Designing a minibinder against a VapC family toxin

The target is a type II toxin-antitoxin system VapC family toxin from Actinomycetes, with the sequence: MSKRTGEHGQPPLRIFVLDCEALSLAVRGDRKMIAWLDLAARGQAEVVTSPMTVVEAYDGRITEQRWDWVLSRLNVADIGKDHAREARRLLADAKLHGHKYAIDAVLAVIARQQKGQVTVFTSDVDDLERLVPDTIVVKKV

The starting minibinder is: NDLAEERERLYAEFVALWDELDRLQDIAKAQGASAVEPEFEEVEERLDRVVDKLAKVNRELAEVEEEQRREQERRLQQ

This is the structural model for those sequences.
């Protein structure tokens, strides 16, 4: 189903990729992170994360209604063994240990696969910048 | 009503700034990222401020809507 463009014509697709801290902010109701999600929902961006990031962000104090609200506004990407192989390669190139950076590496693979203008929202800008090319914007949350 | 109008103005400002980022990215692809770095940083800062203002307006609107909902519930219980 084609999407009709609004006042800005036919914009390039924007992709917001959320790491664990960004997702945690969203589920805790951080006002600024929620505003970014609202902007995306109004057609300004697609929001993507990793299934491992969803697992990592788990917090038992958050209601299922809140989890459902946040998850309905984003796409949790499928991952398989090819993602794992590529993530290992990114870690090796960056000289990072898997036990600490495995989830970020998988997220970086997902970000590299998106077609459009990608922004990764993270608390660890330096770490993510080592895993993605310069064409991917890394924004601190 | 005044809050909703401010929210729509902020959305329009966000869209305009987003369009400017798209233009700067096209220039960067053609001429290199250093050609637009100061303009890109300035637009990013303005976007951040718009998002901050939206977060405040959204919170204020949610408070107004919650009070209206509670008032409606009181009337239905009479």
């Amino acid at each position: 189903m084609s999407k009709r463009t609004g006042e800005h014509g036919q914009p390039p697709l924007r992709i917001f990729v959320l790491d664990c801290e960004a997702l945690s902010l969203a589920v805790r109701g951080d006002r600024k992170m929620i505003a970014w999600l609202d902007l995306a929902a109004r057609g300004q961006a697609e929001v993507v994360t990793s299934p491992m990031t969803v697992v990592e962000a788990y917090d038992g104090r958050i209601t299922e209604q809140r989890w459902d609200w946040v998850l309905s506004r984003l796409n949790v990407a499928d991952i398989g063994k090819d993602h794992a192989r590529e993530a290992r390669r990114l870690l090796a190139d960056a000289k990072l240990h898997g036990h600490k950076y495995a989830i970020d590496a998988v997220l970086a693979v997902i970000a590299r696969q998106q077609k459009g203008q990608v922004t990764v929202f993270t608390s660890d800008v330096d770490d993510l910048e080592r895993l993605v090319p310069d064409t991917i914007v890394v924004k601190k949350v | 009503n005044d809050l909703a109008e401010e929210r729509e103005r902020l959305y329009a400002e966000f869209v305009a700034l987003w369009d400017e980022l798209d233009r700067l990215q096209d220039i960067a692809k053609a001429q290199g990222a250093s050609a637009v770095e100061p303009e890109f940083e300035e637009v990013e800062e303005r976007l951040d401020r718009v998002v901050d203002k939206l977060a405040k307006v959204n919170r204020e609107l949610a408070e107004v809507e919650e009070e209206q909902r509670r008032e409606q519930e009181r009337r239905l219980q009479q």

Every structure and every effect on binding described here comes from computation, with no experiment behind it.

1. What's the verdict on changing the binder's tyrosine 11 to threonine and alanine 33 to arginine? Favourable: predicted binding improves. Tyr11, in the first helix, lies against the target's Leu39 and Arg42. The smaller threonine gives up Leu39 but hydrogen-bonds to Arg42 and touches Gln44, which may suit this polar edge. The binder's Trp18 also gains contacts, while its Asp22 loses a salt bridge to the target's Arg14. Neither residue at position 33 holds a steady contact, though the credit cannot be divided. With both substitutions, this mutant becomes the incumbent, the best design so far.

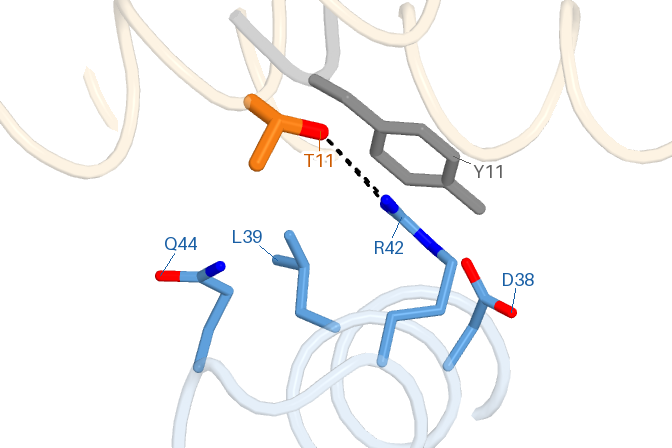
Tyrosine 11 to threonine near the target's Leu39, Arg42 and Gln44, with the old side chain gray, the new one orange and target residues blue. Each close-up shows one of several predicted models, with close polar atoms joined by dashes; the text follows the consensus of the predictions, so the two can differ.

2. Could phenylalanine 14 to tyrosine, with alanine 55 to leucine, cost the binder some of its grip? Yes, the predicted grip loosens greatly, and no reliable binding arrangement emerges. In the incumbent, Phe14 rests on the target's Trp36 and Leu39, and Ala55, in the second helix, sits against the target's Arg31. Tyrosine brings a hydroxyl to a hydrophobic patch, and leucine may crowd a close approach. Either could be responsible, and neither is kept.

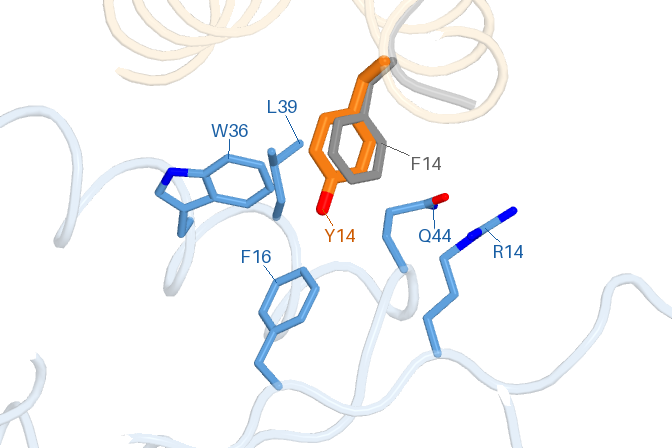
Phenylalanine 14 to tyrosine, with the target's Phe16, Trp36, Leu39 and Gln44.

3. Does changing both arginine 7 and glutamate 44 to methionine favour or disfavour binding? It strongly disfavours predicted binding, leaving the binder's placement uncertain. The binder's Arg7 lies against the target's Arg42 despite their shared positive charge, and its Glu44 forms a salt bridge with the target's Lys139. Methionine would remove the repulsion at one site but also the attraction at the other. Losing charged surface residues may be costly, though the cause is unresolved. The incumbent stays.

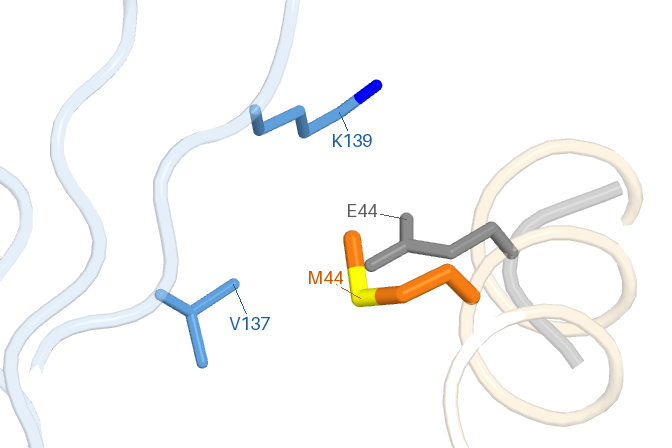
Glutamate 44 to methionine, with the target's Val137 and Lys139.

4. How would you rate arginine 7 to tyrosine together with glutamine 25 to phenylalanine? Very harmful, most likely: the prediction no longer settles on a trustworthy complex. Besides replacing Arg7 next to the target's Arg42, this mutant removes the hydrogen bond from the binder's Gln25 to the backbone of the target's Asp134. A phenyl ring cannot replace that bond and may be too bulky there. Either aromatic residue could be at fault, and both are dropped.

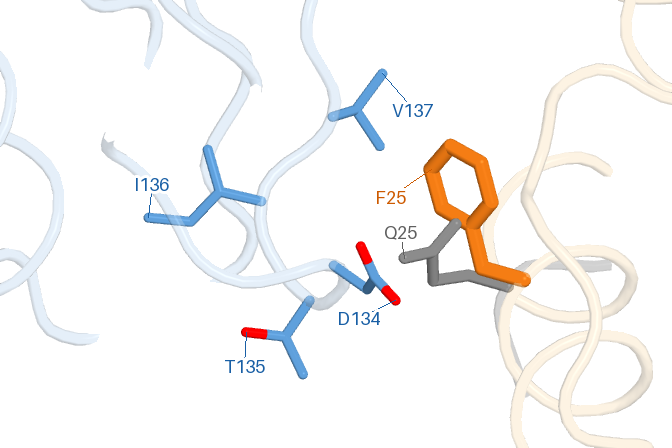
Glutamine 25 to phenylalanine, overlaid on the incumbent's pose, with the target's Asp134, Thr135, Ile136 and Val137.

5. True or false: a mutant with phenylalanine 14 to isoleucine and glutamine 25 to threonine would outperform the incumbent? False, the two are predicted to roughly tie. Ile14 keeps the target's Leu39 but loses Trp36, which the binder's Leu47 now touches. Thr25 trades the backbone bond to the target's Asp134 for contact with Thr135. Bonds to the target's Gln117 disappear, while the binder's Arg33 reaches Asp134. Gains and losses seem to cancel, and the incumbent remains.

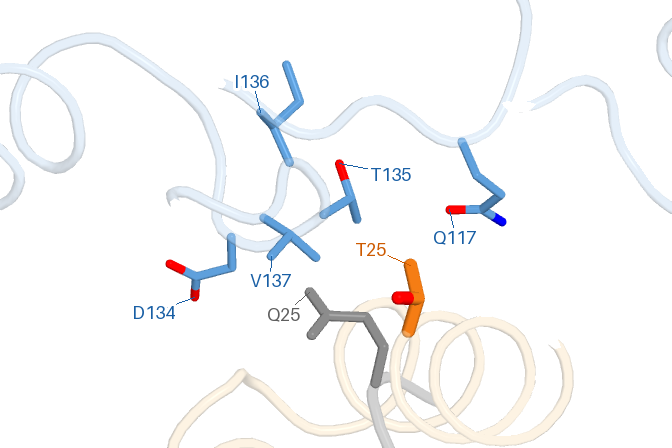
Glutamine 25 to threonine, with the target's Gln117, Asp134, Thr135 and Val137.

6. What's the verdict on arginine 59 to alanine and arginine 75 to proline? Favourable, with stronger binding predicted. Arg59, in the binder's second helix, presses against the target's Arg31, putting like charges together. Alanine removes that charge and only brushes Arg31. Position 75, in the binder's tail, has no lasting contact before or after. Relief of repulsion is the likeliest explanation, although it is not tested alone. Both substitutions pass into the new incumbent.

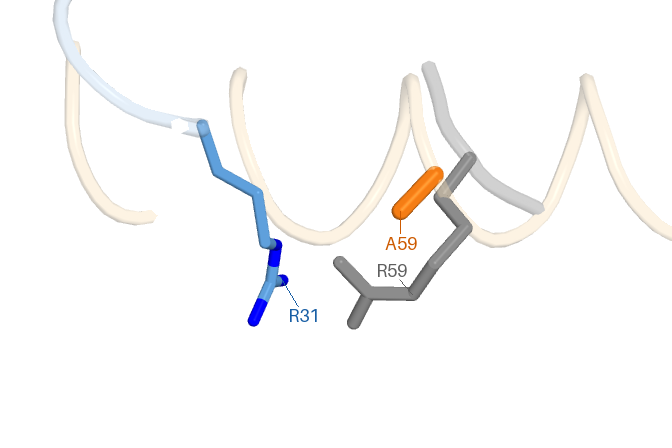
Arginine 59 to alanine, with the target's Arg31.

7. Could phenylalanine 14 to tryptophan and tryptophan 18 to methionine weaken the binder's hold? No, the predicted hold tightens greatly. Trp14 keeps the target's Trp36 and Leu39 and extends to Phe16 and Gln44. One helical turn along, Met18 retains the target's Arg14 and Phe16 but gives up Trp36, Thr119 and a hydrogen bond to Gln117. The binder's Asp22 regains its salt bridge with Arg14 and bonds to Gln117, while its Glu44 loses the bridge to Lys139. Plausibly the large ring covers the hydrophobic patch better from position 14, with flexible methionine making room. The pair is carried forward in the new incumbent.

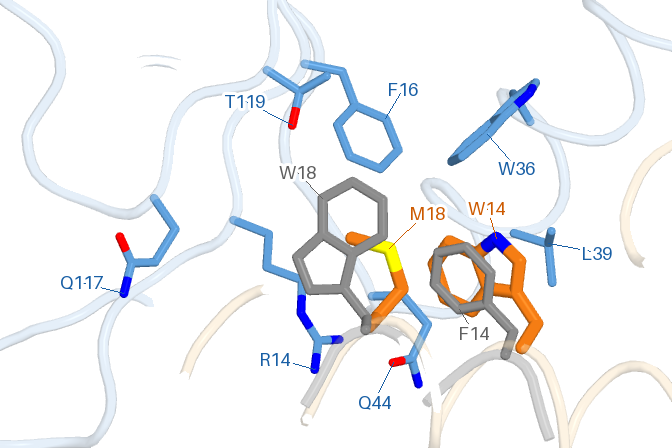
Phenylalanine 14 to tryptophan and tryptophan 18 to methionine, with the target's Arg14, Phe16, Trp36, Leu39, Gln44 and Gln117.

8. Do arginine 7 to alanine and aspartate 26 to leucine help or hinder binding? They hinder it, according to the prediction. Ala7 escapes the like charge of the target's Arg42 but makes no steady contact. Leu26 cannot form the hydrogen bond that Asp26 makes with the target's Gln117, and the binder's nearby Lys29 loses its bonds to Gly116 and Gln117. A weakened polar network may contribute, as may the loss of Arg7. Neither substitution is retained.

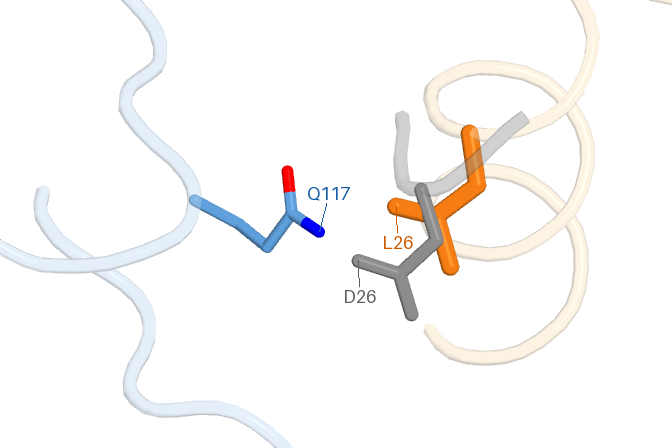
Aspartate 26 to leucine, with the target's Gln117.

9. How would you rate leucine 21 to isoleucine plus alanine 55 to glutamine? Harmful to predicted binding, most likely. The binder's Leu21 rests on the target's Val137, whereas isoleucine, branched nearer the backbone, loses that contact and merely grazes Gln117. Gln55 adds the target's Lys32 to its contact with Arg31, and the binder's Glu44 recovers its salt bridge. However, hydrogen bonds to the target's Gly116, Gln117 and Val118 vanish, suggesting that the first helix sits less snugly. The incumbent stands.

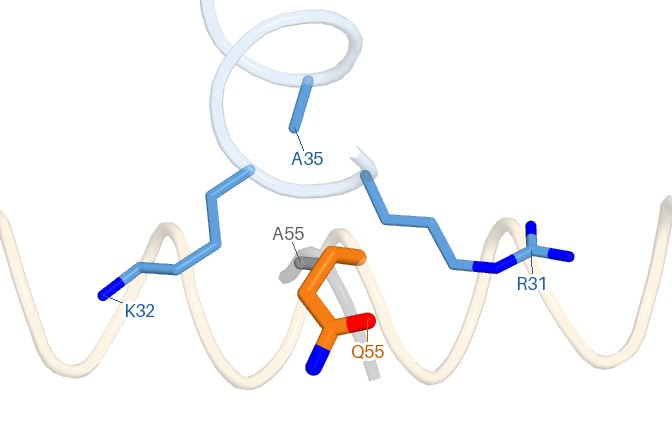
Alanine 55 to glutamine, with the target's Arg31, Lys32 and Ala35.

10. True or false: glutamate 13 to glutamine with leucine 76 to tyrosine would beat the incumbent? False, a near tie is predicted. Neither position, one in the first helix and one in the tail, touches the target steadily in either design. The binder's Lys29 loses its bond to the backbone of the target's Gly116 at no evident cost. The incumbent is kept.

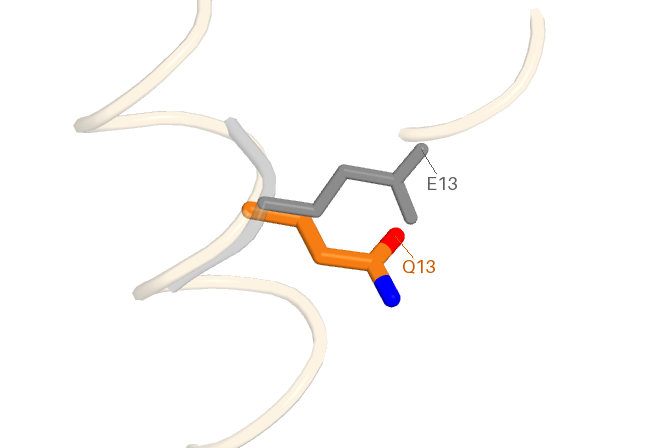
Glutamate 13 to glutamine, with no target residue close enough to be drawn.

11. What's the verdict on glutamate 37 to arginine, paired with leucine 76 to tyrosine? Neutral: predicted binding is essentially unchanged. Glu37, in the second helix, has no steady partner, but arginine forms a salt bridge with the target's Glu129, which the binder's Arg33 also touches. Tyr76 stays clear of the target. Meanwhile, hydrogen bonds to the target's Gly116 and Gln117 are lost, perhaps offsetting the new charge pair. The mutant is set aside.

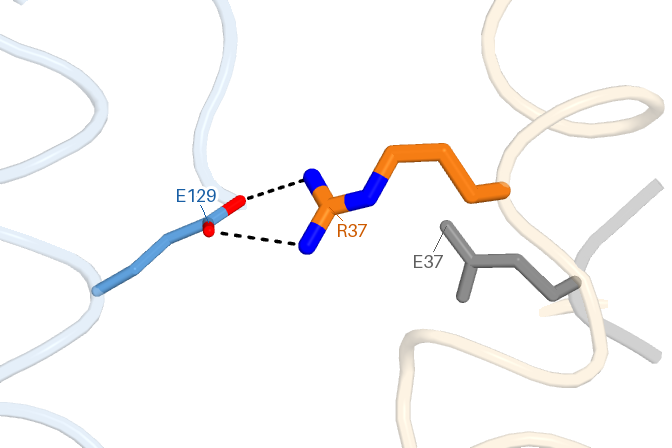
Glutamate 37 to arginine, with the target's Glu129.

12. Could phenylalanine 40 to valine and glutamine 77 to proline loosen the binder's grip? No, the predicted grip stays much as before. The binder's Phe40 lies against the target's Val137, which the shorter valine hardly reaches, and position 77 makes no steady contact. Elsewhere, the binder's Lys29 and Arg33 lose hydrogen bonds, while its Thr11 gains one and Met18 touches the target's Trp36. The ring at position 40 appears dispensable, but the incumbent is unchanged.

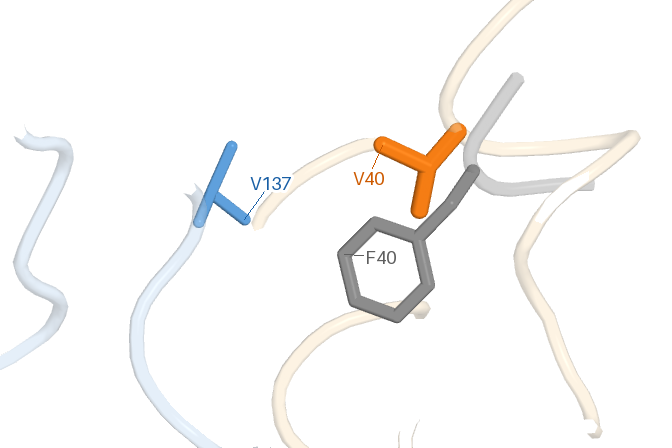
Phenylalanine 40 to valine, with the target's Val137.

13. Does phenylalanine 40 to leucine, with arginine 49 to glutamate, favour or disfavour binding? It does neither in the prediction. Leu40 loses steady contact with the target's Val137, and the charge reversal at position 49 involves no target partner. A second smaller residue at position 40 without a penalty supports the inference that this contact contributes little. Neither substitution is adopted.

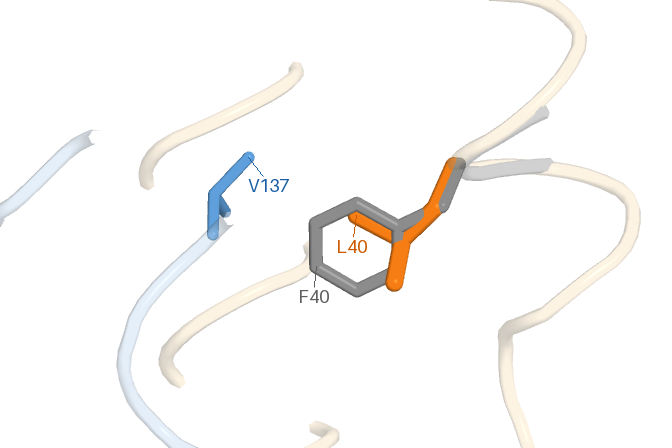
Phenylalanine 40 to leucine, with the target's Val137.

14. How would you rate aspartate 19 to asparagine alongside leucine 76 to tyrosine? Neutral for predicted binding, most likely. The binder's Asp19 forms a salt bridge with the target's Arg14, and asparagine, similar in shape but uncharged, keeps a hydrogen bond to it. That may suffice because the binder's Asp22 still offers Arg14 a negative charge. Tyr76 again has no steady contact, and the incumbent carries on.

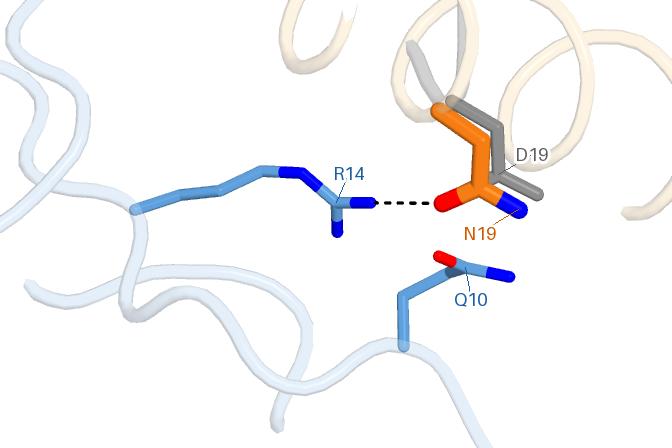
Aspartate 19 to asparagine, with the target's Gln10 and Arg14.

15. True or false: aspartate 26 to histidine with leucine 47 to isoleucine would outperform the incumbent? False, they are computed to be about level. His26 loses the hydrogen bond to the target's Gln117, while Ile47 gains contact with its Trp36. The binder's Arg7 and Thr11 engage the target's Arg42 more closely, but Met18 and Asp22 lose contacts. Asp26's bond is apparently not essential, at least with these compensations. The incumbent holds.

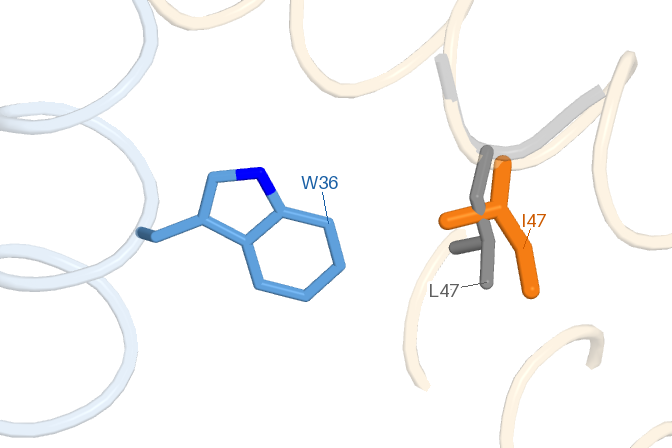
Leucine 47 to isoleucine, with the target's Trp36.

16. What's the verdict on tryptophan 14 to tyrosine and glutamate 44 to asparagine? Unfavourable, with weaker binding predicted. Tyr14 still lies on the target's Trp36 and Leu39 but no longer reaches Phe16 or Gln44, and the binder's Gln25 and Asp26 lose hydrogen bonds to Val118 and Gln117. Position 44 only skims the target's Val137 and Lys139 in either form. The smaller ring is the more obvious suspect, though the lost charge could also matter. The mutant is discarded.

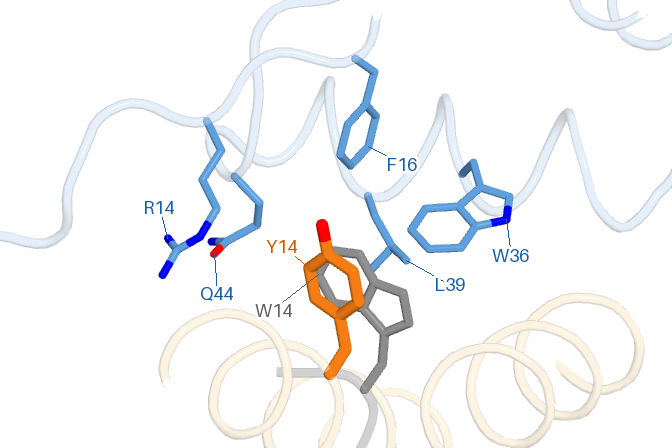
Tryptophan 14 to tyrosine, with the target's Phe16, Trp36, Leu39 and Gln44.

17. Could arginine 7 to lysine and alanine 28 to threonine cost the binder some grip? No, its modelled grip is about the same. Lys7 remains near the target's positive Arg42 but finds a salt bridge with Asp38. Thr28 lies against the target's Asp134 and Thr135, where alanine barely meets Thr135. The binder's Lys29 loses its bonds to Gly116 and Gln117, which may cancel these gains. The incumbent stays.

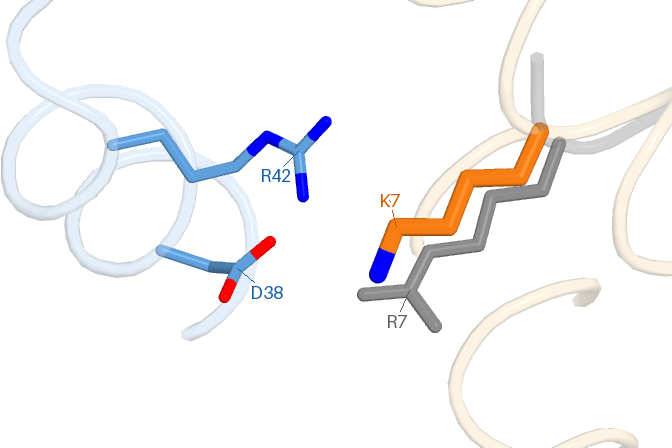
Arginine 7 to lysine, with the target's Asp38 and Arg42.

18. Do valine 15 to serine and valine 51 to phenylalanine favour or disfavour binding? They heavily disfavour it in the prediction, which yields no dependable complex. The binder's Val15 only lightly touches the target's Arg14 and Gln44, whereas Val51 nestles against Lys32 and Trp36. Phenylalanine may be too large for that space, and serine may destabilize the first helix, but the effects cannot be separated. Both are rejected.

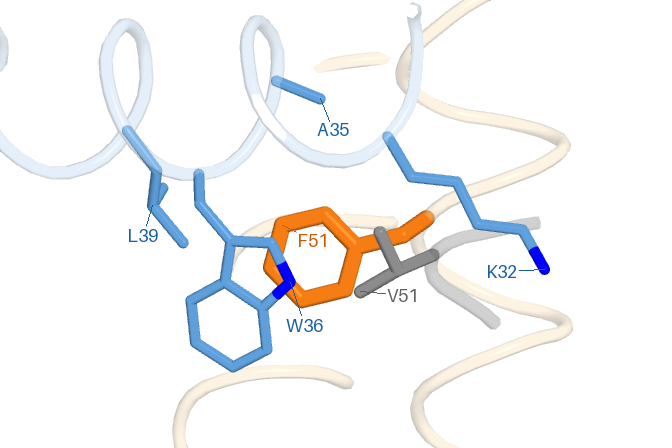
Valine 51 to phenylalanine, with the target's Lys32, Ala35, Trp36 and Leu39.

The best design overall is mutant 7, with a confidently modelled interface and far better predicted binding than the start. It carries Thr11, Trp14, Met18, Arg33, Ala59 and Pro75, and its sequence is: NDLAEERERLTAEWVALMDELDRLQDIAKAQGRSAVEPEFEEVEERLDRVVDKLAKVNAELAEVEEEQRREQERPLQQ

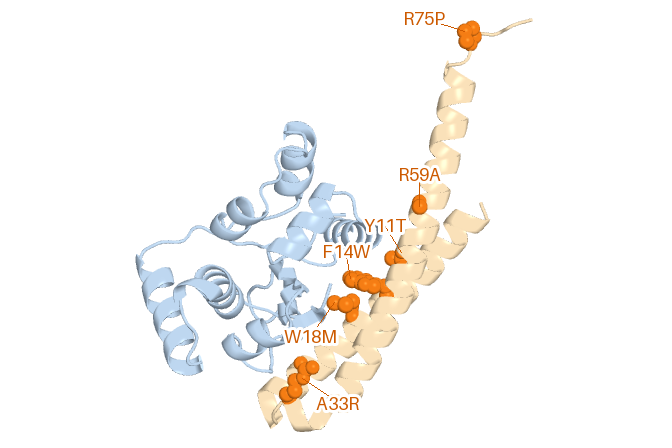
The whole final complex, with the target pale blue, the binder pale orange and side chains that differ from the start as orange spheres.

What does this target want from a binder? The predictions favour, above all, broad hydrophobic cover of its Phe16, Trp36 and Leu39. The binder's Trp14 paired with Met18 does this best among the combinations tried, supported by Val51 and Leu54. Further along, the binder's Leu21 covers the target's Val137, where Phe40 seems to matter little.

Around this core, the predictions favour complementary polar side chains. The binder's Asp19 and Asp22 meet the target's Arg14, although asparagine serves at 19, and its Asp48 and Asp52 meet Lys32, with Asp48 also reaching Lys139. The binder's Gln25, Asp26, Lys29 and Arg33 hydrogen-bond to the target around Gln117 and Asp134, though several of these bonds can go without a predicted penalty. Facing the target's Arg31, small, uncharged alanines at binder positions 55 and 59 are preferred.

The predictions argue against a positive charge at binder position 59, yet every mutant lacking one at position 7 fares worse, so a nearby like charge is not always worth removing. They also counsel against tyrosine at 14, larger residues at 51 and 55, phenylalanine at 25 and loss of the acid at 44. Because every substitution comes with a partner, these cautions are inferences rather than isolated effects.